# A minibinder against a Rhodospirillales phosphatase-like domain

The binder covers a patch of helices and neighbouring loops, where nonpolar side chains lie among charged ones. The patch belongs to a beta-lactamase hydrolase-like protein phosphatase-like domain-containing protein from Rhodospirillales. All structures and outcomes here are model predictions, not experimental results.

Target sequence: MTERIKVTDRYTIEKTPPTEDRVGHLSREGYRSLVNLRTHGEQNEVLSPGEEGKVADAHGLAYLNIPVSPQDINHDTADRFHDEVSRLPGPVAIHCASGRRAGLFTFIHVGRQLDMDGHEAATHAESHGYEFASPGAREFLRSAVDNHERDPEP

Starting binder: NFEELLERVKERGSLRAIVELLFMAEKRYLRNGGKSSEEEEREFERLMDLLERNYPRYFEKIIEFLVAIADMPPEEAEEAMEELLENFDFPE

Structure prediction before any mutation:
């Protein structure tokens, strides 16, 4: 049984941190990049972010660690995720501890790329079975998409 | 009560009133086992829209706070909300 959300052909959320074997499996499935949103020293590390990067490199995966504390989810991080992840070779697998952070930022990123408004992006996430941690998290996604798409005028 | 306060806030509402309503909605959500009705979601969205339109400089700070407390045990989250209302320097 796989615990993942395939958001688009390019982006997949993995709901658990990968083991060394799982990283190899992702490579064999055709993934080209692995994104890890965990911070260093989180509880029950299977691989530290540094160790995971070495394993990913050994399997030919581009690797990106954007540490995101669950206690400090902010719009600047959504912007960094959007910019950095857009440059990775796809398909891209994204994970954190449980998929909550990974899903939040991935659906913001995809909503921005597909030129959705924030309401569309939130509904899009729900249609894929993503469960927001709270109404505030849903609104965080909405605002992160709307404010990025809110192109100023003069 | 929530509905009375919401009616007064819809015209212009103070920042404090909007934040109080958002926190009442969040408390209801937490006490209801992490569930919201479609109407409750629309009410929350209306409040966030009012906050964003009328107090854009506070909007991101408040929403980031709401996201952070969602990862807390409910009792701790409610205490954090009370502490913010007590200590936050709300503009007049």

The 92-residue binder meets the target through helices 2, 3 and 4. Each mutant is made from, and compared with, the best design so far, called the incumbent.

## 1. Ile63Val

Binder Ile63, in helix 4, rests against target Glu139 and Phe140. In predicted binding, Ile63Val has the advantage over the starting design and becomes the incumbent.

Valine keeps both contacts, while binder Phe44 loses touch with target Glu139. The smaller side chain may fit more comfortably, though the contacts do not explain the gain.

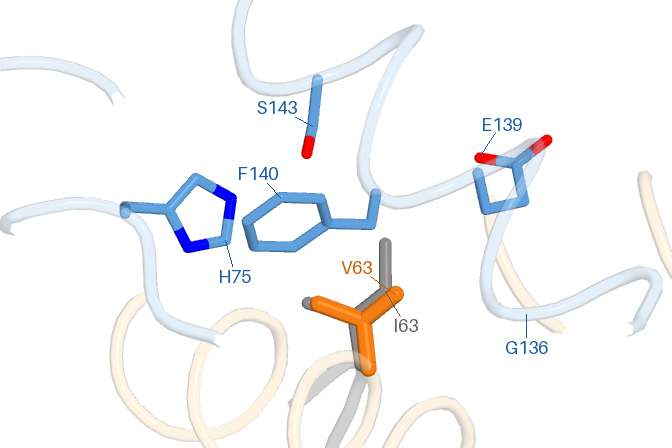
Ile63Val near target Glu139 and Phe140, with the old side chain gray, the new one orange and target residues blue. These views use one predicted model apiece and draw its polar contacts as dashes; the discussion ignores those that don't recur across predictions.

## 2. Tyr29Arg, Phe44Arg, Val67Leu

Binder Tyr29 (helix 2) lies against target Ser134 and Pro135, Phe44 (helix 3) against Pro135 and Gly136, and Val67 (helix 4) against Ile73 and Phe140. According to the prediction, this mutant binds far worse than the incumbent.

It cannot be placed reliably on the target. Arginines may cover the proline poorly, or leucine may crowd its site.

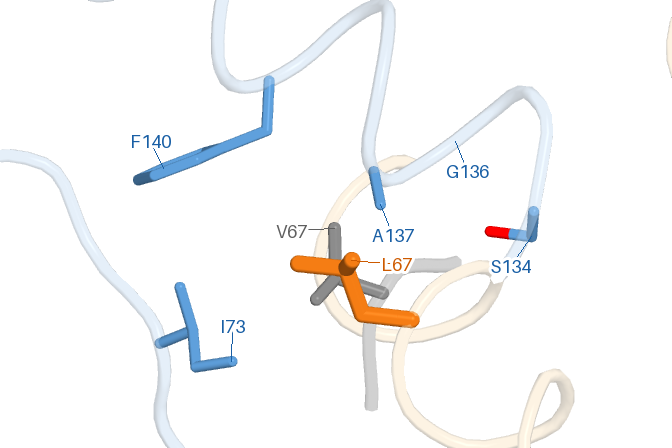
Val67Leu beside target Ile73, Ala137 and Phe140.

## 3. Glu45Phe, Glu52Asp

In binder helix 3, Glu45 grazes target Arg138 and Glu139, and Glu52 forms a salt bridge with target Arg142. Predicted binding deteriorates sharply.

No dependable complex emerges. Aspartate may be too short for the bridge, and phenylalanine may suit its charged surroundings poorly.

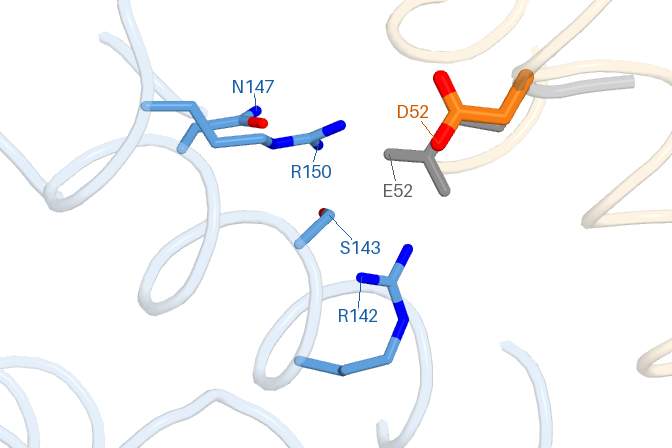
Glu52Asp near target Arg142 and Asn147.

## 4. Phe59His

Binder Phe59, in helix 4, leans on target Ser143. Against the incumbent, the predicted advantage goes to Phe59His, which is carried forward.

Histidine instead packs against target Glu139 and hydrogen-bonds to it. The likely benefit is a polar partner for that carboxylate, which phenylalanine cannot provide.

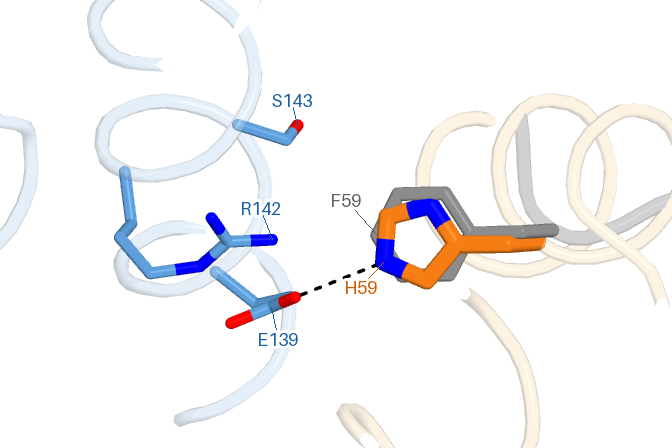
Phe59His with target Glu139, Arg142 and Ser143.

## 5. Val63Gln, Glu64Ser, Ala68Asn

Along binder helix 4, Val63 touches target Glu139 and Phe140, and Ala68 touches target Gln71. Binder Glu64 lies against target Asn74, His75 and Phe140, hydrogen-bonding to the backbone and side chain of His75. The mutant is predicted to bind far worse.

Its position on the target is uncertain. Polar glutamine and short serine could both weaken the packing around Phe140, but neither is tested alone.

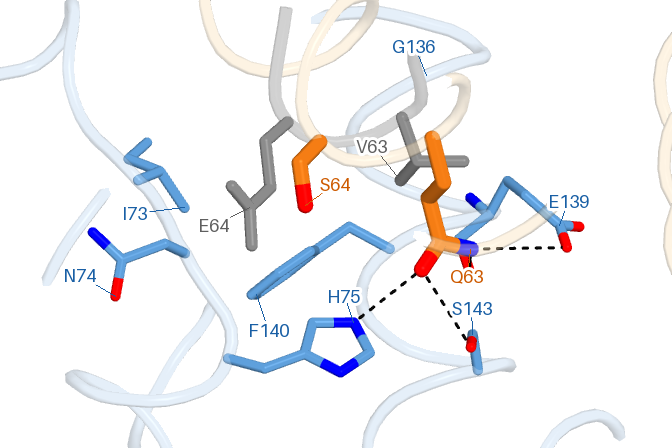
Val63Gln and Glu64Ser near target His75, Glu139 and Phe140.

## 6. Phe44Glu, Glu64Pro

Binder Phe44 covers target Pro135 and Gly136, while Glu64 engages target Asn74, His75 and Phe140. Modelled binding deteriorates with this pair.

Glu44 retains only Pro135, and Pro64 merely brushes target Ile73. Binder Glu60 also loses target His75, and binder Asp71 loses target Pro70. Thinner packing and missing hydrogen bonds probably contribute, and proline may distort helix 4.

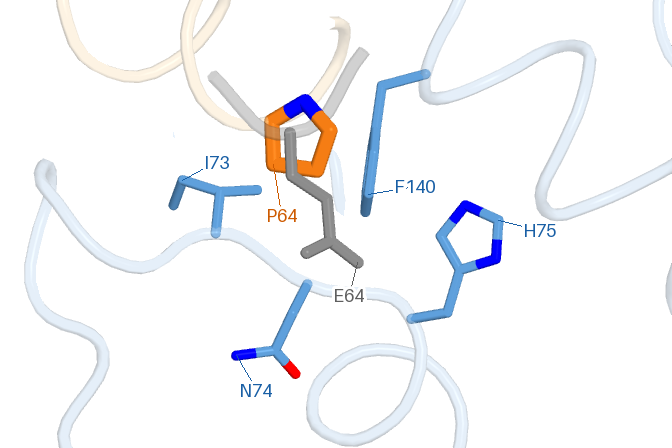
Glu64Pro beside target Ile73, Asn74, His75 and Phe140.

## 7. Glu26Tyr, Glu60Met, Glu64Asp

Binder Glu26, in helix 2, skims target Ser134 to Gly136. Binder Glu60 touches target His75, to which Glu64 hydrogen-bonds. The predicted advantage lies with the incumbent, by a wide margin.

Tyr26 packs against target Ser134 and Pro135, Met60 keeps His75, and binder Glu45 gains a salt bridge to target Arg138. However, Asp64 only grazes target Ile73, and binder Val67 loses target Ala137 and Phe140. Insufficient reach at position 64 is a plausible contributor.

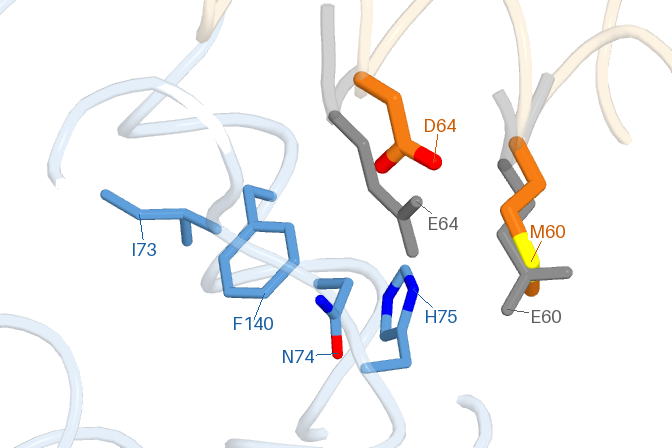
Glu64Asp and Glu60Met near target Asn74, His75 and Phe140.

## 8. Glu26Val, Phe44Tyr

Binder Glu26 has only glancing contact with target Ser134 to Gly136, whereas Phe44 packs against Pro135 and Gly136. The prediction has this mutant binding about as well as the incumbent, which stays.

Val26 makes no lasting contact. Tyr44 keeps target Pro135 and hydrogen-bonds to the Gly136 backbone, but binder Tyr29, Ala70 and Asp71 each lose a contact. Gains and losses may cancel.

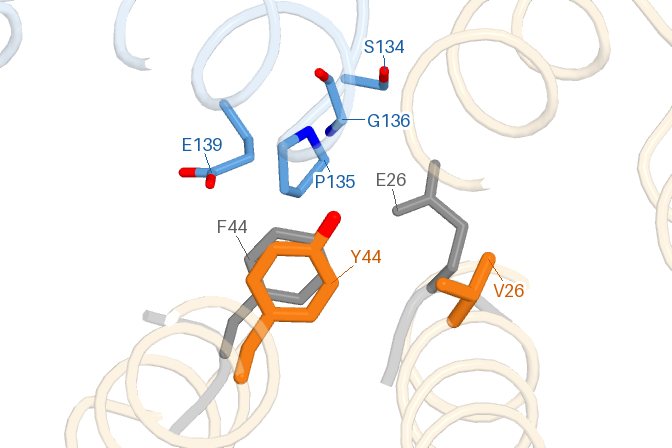
Phe44Tyr and Glu26Val around target Ser134, Pro135 and Gly136.

## 9. Glu52Ala

In the incumbent, binder Glu52 pairs with target Arg142 and hydrogen-bonds to Asn147, despite sitting near the like-charged Glu139. Predicted binding falls steeply with alanine.

Ala52 has no stable contact, and binder Glu60 and Glu64 lose packing against target His75. Binder Asp49 now pairs with target Arg142, and Glu45 with Arg138, apparently without compensating. This single substitution suggests that the placement of the acid matters.

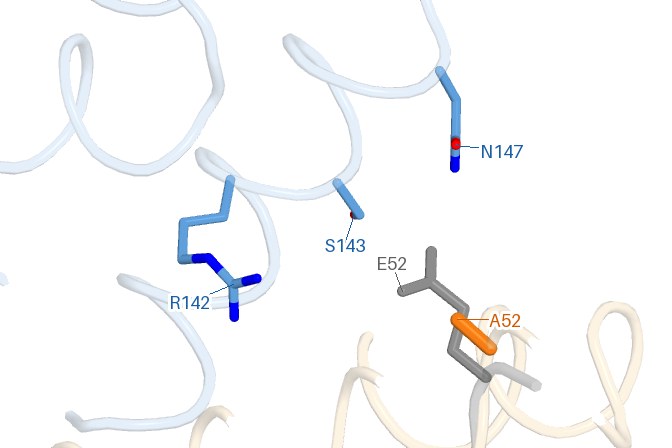
Glu52Ala facing target Arg142, Ser143 and Asn147.

## 10. Met48Lys, His59Lys, Val63Gly

Binder Met48 (helix 3), His59 and Val63 all touch target Glu139; His59 also hydrogen-bonds to it, and Val63 reaches Phe140. The comparison of predicted binding strongly favors the incumbent.

The mutant has no credible docked arrangement. Lysines might seem to complement Glu139, but target Arg142 is nearby, and glycine removes packing and tends to destabilize helices.

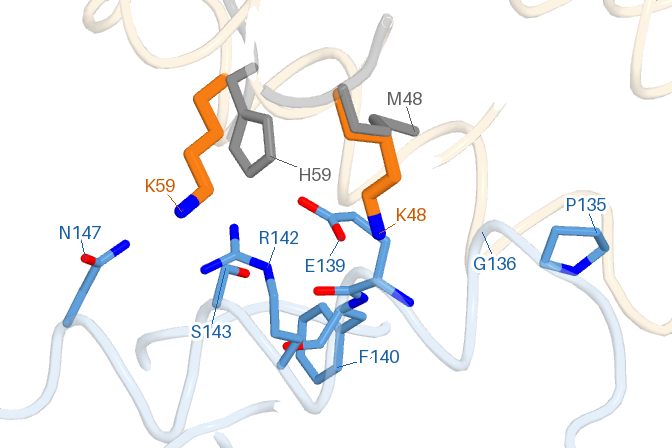
Met48Lys and His59Lys near target Glu139 and Arg142, with the mutant overlaid on the earlier design's pose.

## 11. Glu26Asn, Glu64Tyr

Binder Glu26 brushes target Ser134 to Gly136, and Glu64 spans target Asn74, His75 and Phe140. According to the prediction, this mutant binds better, so both substitutions are kept.

Asn26 just grazes Pro135. Tyr64 retains all three packing partners and the hydrogen bond to the His75 backbone, though not the one to its side chain. Binder Tyr29 gains a hydrogen bond to the target Ala133 backbone and Glu45 a bridge to Arg138, while binder Glu60 and Ala68 lose packing. Tyrosine plausibly offers the reach that serine, proline and aspartate lack, plus a broad ring, but its share is not isolated.

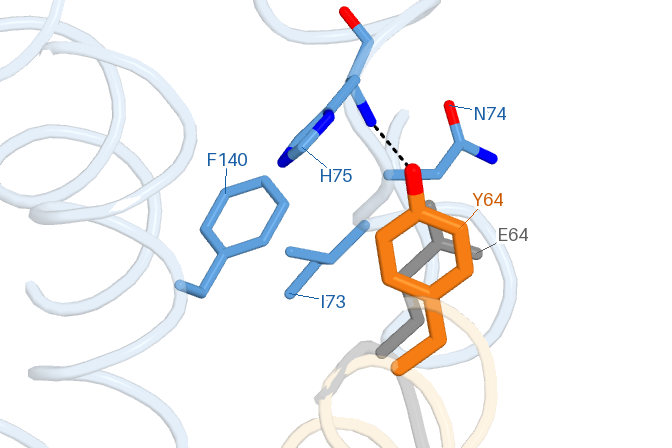
Glu64Tyr beside target Asn74, His75 and Phe140.

## 12. Met48Leu

Binder Met48 lies against target Glu139. Computed binding deteriorates greatly with leucine.

Leu48 still touches Glu139. Target Gly136 trades binder Phe44 for Val67, and binder Asp71 loses target Pro70. These modest shifts hardly explain so large a loss; branched leucine may fit less well than flexible methionine.

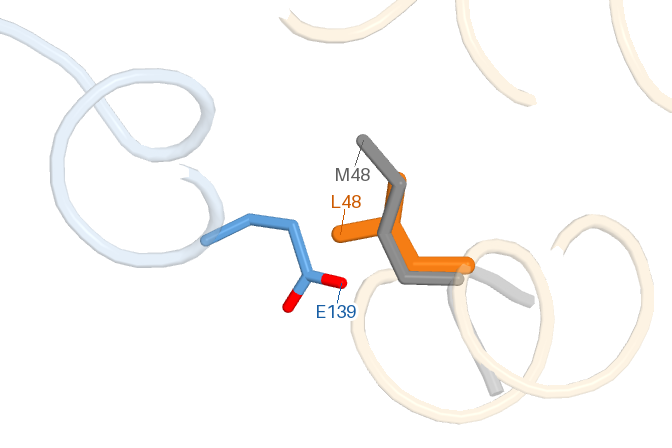
Met48Leu next to target Glu139.

## 13. Tyr29Trp, Met48Tyr, Glu52Thr

Binder Tyr29 covers target Ser134 and Pro135 and hydrogen-bonds to the Ala133 backbone. Binder Met48 touches target Glu139, and Glu52 pairs with Arg142. In predicted binding, the incumbent wins by a large margin.

No trustworthy pose is found. Positions 48 and 52 have each proved sensitive alone, so this says little about tryptophan at 29.

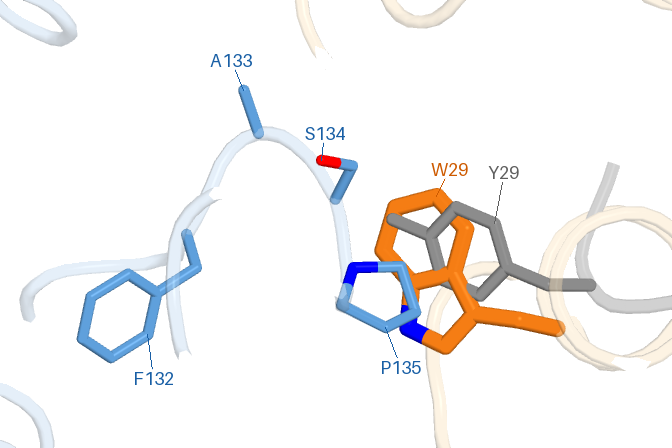
Tyr29Trp near target Ala133, Ser134 and Pro135.

## 14. Ala70Leu

Binder Ala70, in helix 4, lightly touches target Ala133 and Ser134. The leucine mutant is predicted to bind far worse.

The model no longer settles on a binding mode. Alanine's light contact probably reflects a close approach with little room to spare.

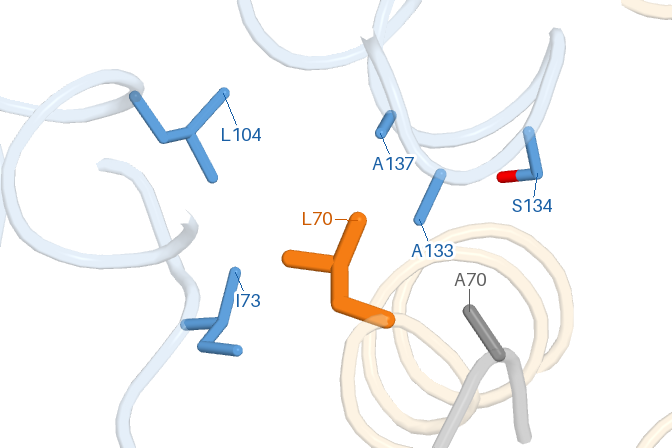
Ala70Leu among target Ile73, Leu104, Ala133, Ser134 and Ala137.

## 15. Tyr29Phe, Glu45Asp, Glu60Asn

Binder Tyr29 hydrogen-bonds to the target Ala133 backbone and covers Ser134 and Pro135. Binder Glu45 pairs with target Arg138, and Glu60 grazes His75. Predicted binding improves, and the mutant becomes the incumbent.

Phe29 gives up the hydrogen bond but packs against Ala133 as well as Ser134 and Pro135. Asp45 keeps the salt bridge, and Asn60 remains peripheral. Binder Tyr64 adds a hydrogen bond to the target His75 side chain, and Ala68 regains target Gln71. The fit may be snugger overall, but no one substitution can take the credit.

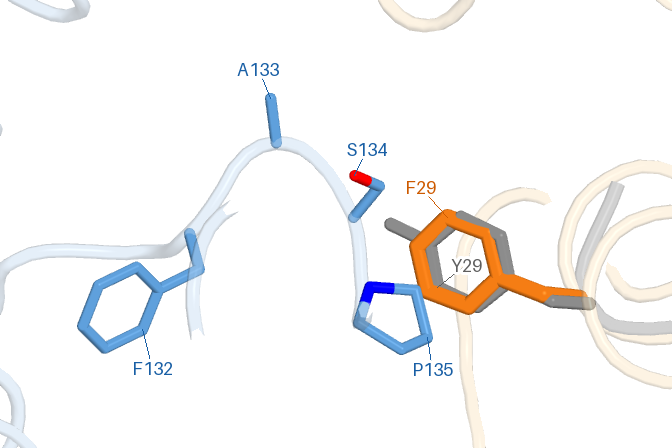
Tyr29Phe beside target Ala133, Ser134 and Pro135.

## 16. Arg57Lys

Binder Arg57, in helix 4, makes no consistent contact with the target. Arg57Lys against the incumbent is roughly a tie in predicted binding, and arginine stays.

Lysine makes none either, so a neutral result is unsurprising for a swap that preserves charge.

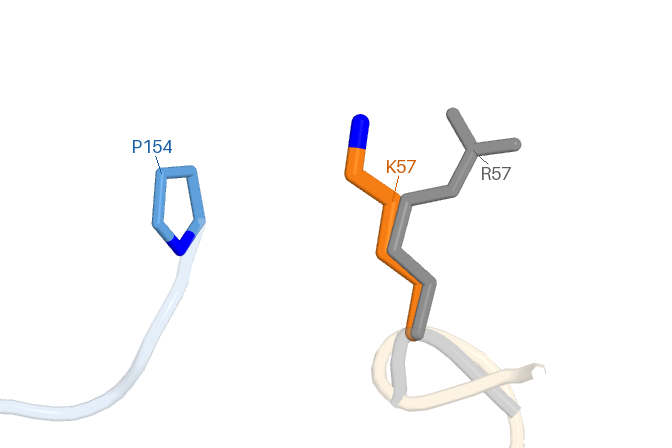
Arg57Lys with target Pro154.

## The resulting design

The best design is mutant 15, carrying Glu26Asn, Tyr29Phe, Glu45Asp, Phe59His, Glu60Asn, Ile63Val and Glu64Tyr. It is predicted to bind far better than the starting design, with a confidently modelled interface.

Final binder: NFEELLERVKERGSLRAIVELLFMANKRFLRNGGKSSEEEEREFDRLMDLLERNYPRYHNKIVYFLVAIADMPPEEAEEAMEELLENFDFPE

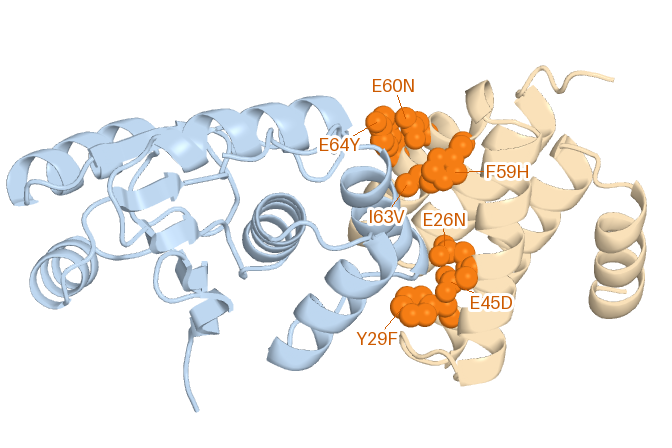
The final complex, with the target pale blue, the binder pale orange and side chains that differ from the start as orange spheres.

## What this target wants from a binder

The predictions favor compact nonpolar packing around target Phe140, supplied by binder Val63 and Val67. Beside them, Tyr64 reaches target His75 with both packing and hydrogen bonds. Aromatic rings at binder positions 29 and 44 cover target Pro135, and neither appears to need a hydroxyl.

Target Glu139 is best served by binder Met48 and a hydrogen-bonding His59. Target arginines pair with binder acids: Arg142 with Glu52, Arg138 with Asp45 or Glu45, and Arg100 with Asp71, although that last position is never varied.

The clearest predicted penalties come from removing the acid at binder position 52, putting leucine at 48, or enlarging Ala70 to leucine. Short side chains at 64 and charges at 29 or 44 also look unfavorable, though that evidence comes only from combined substitutions.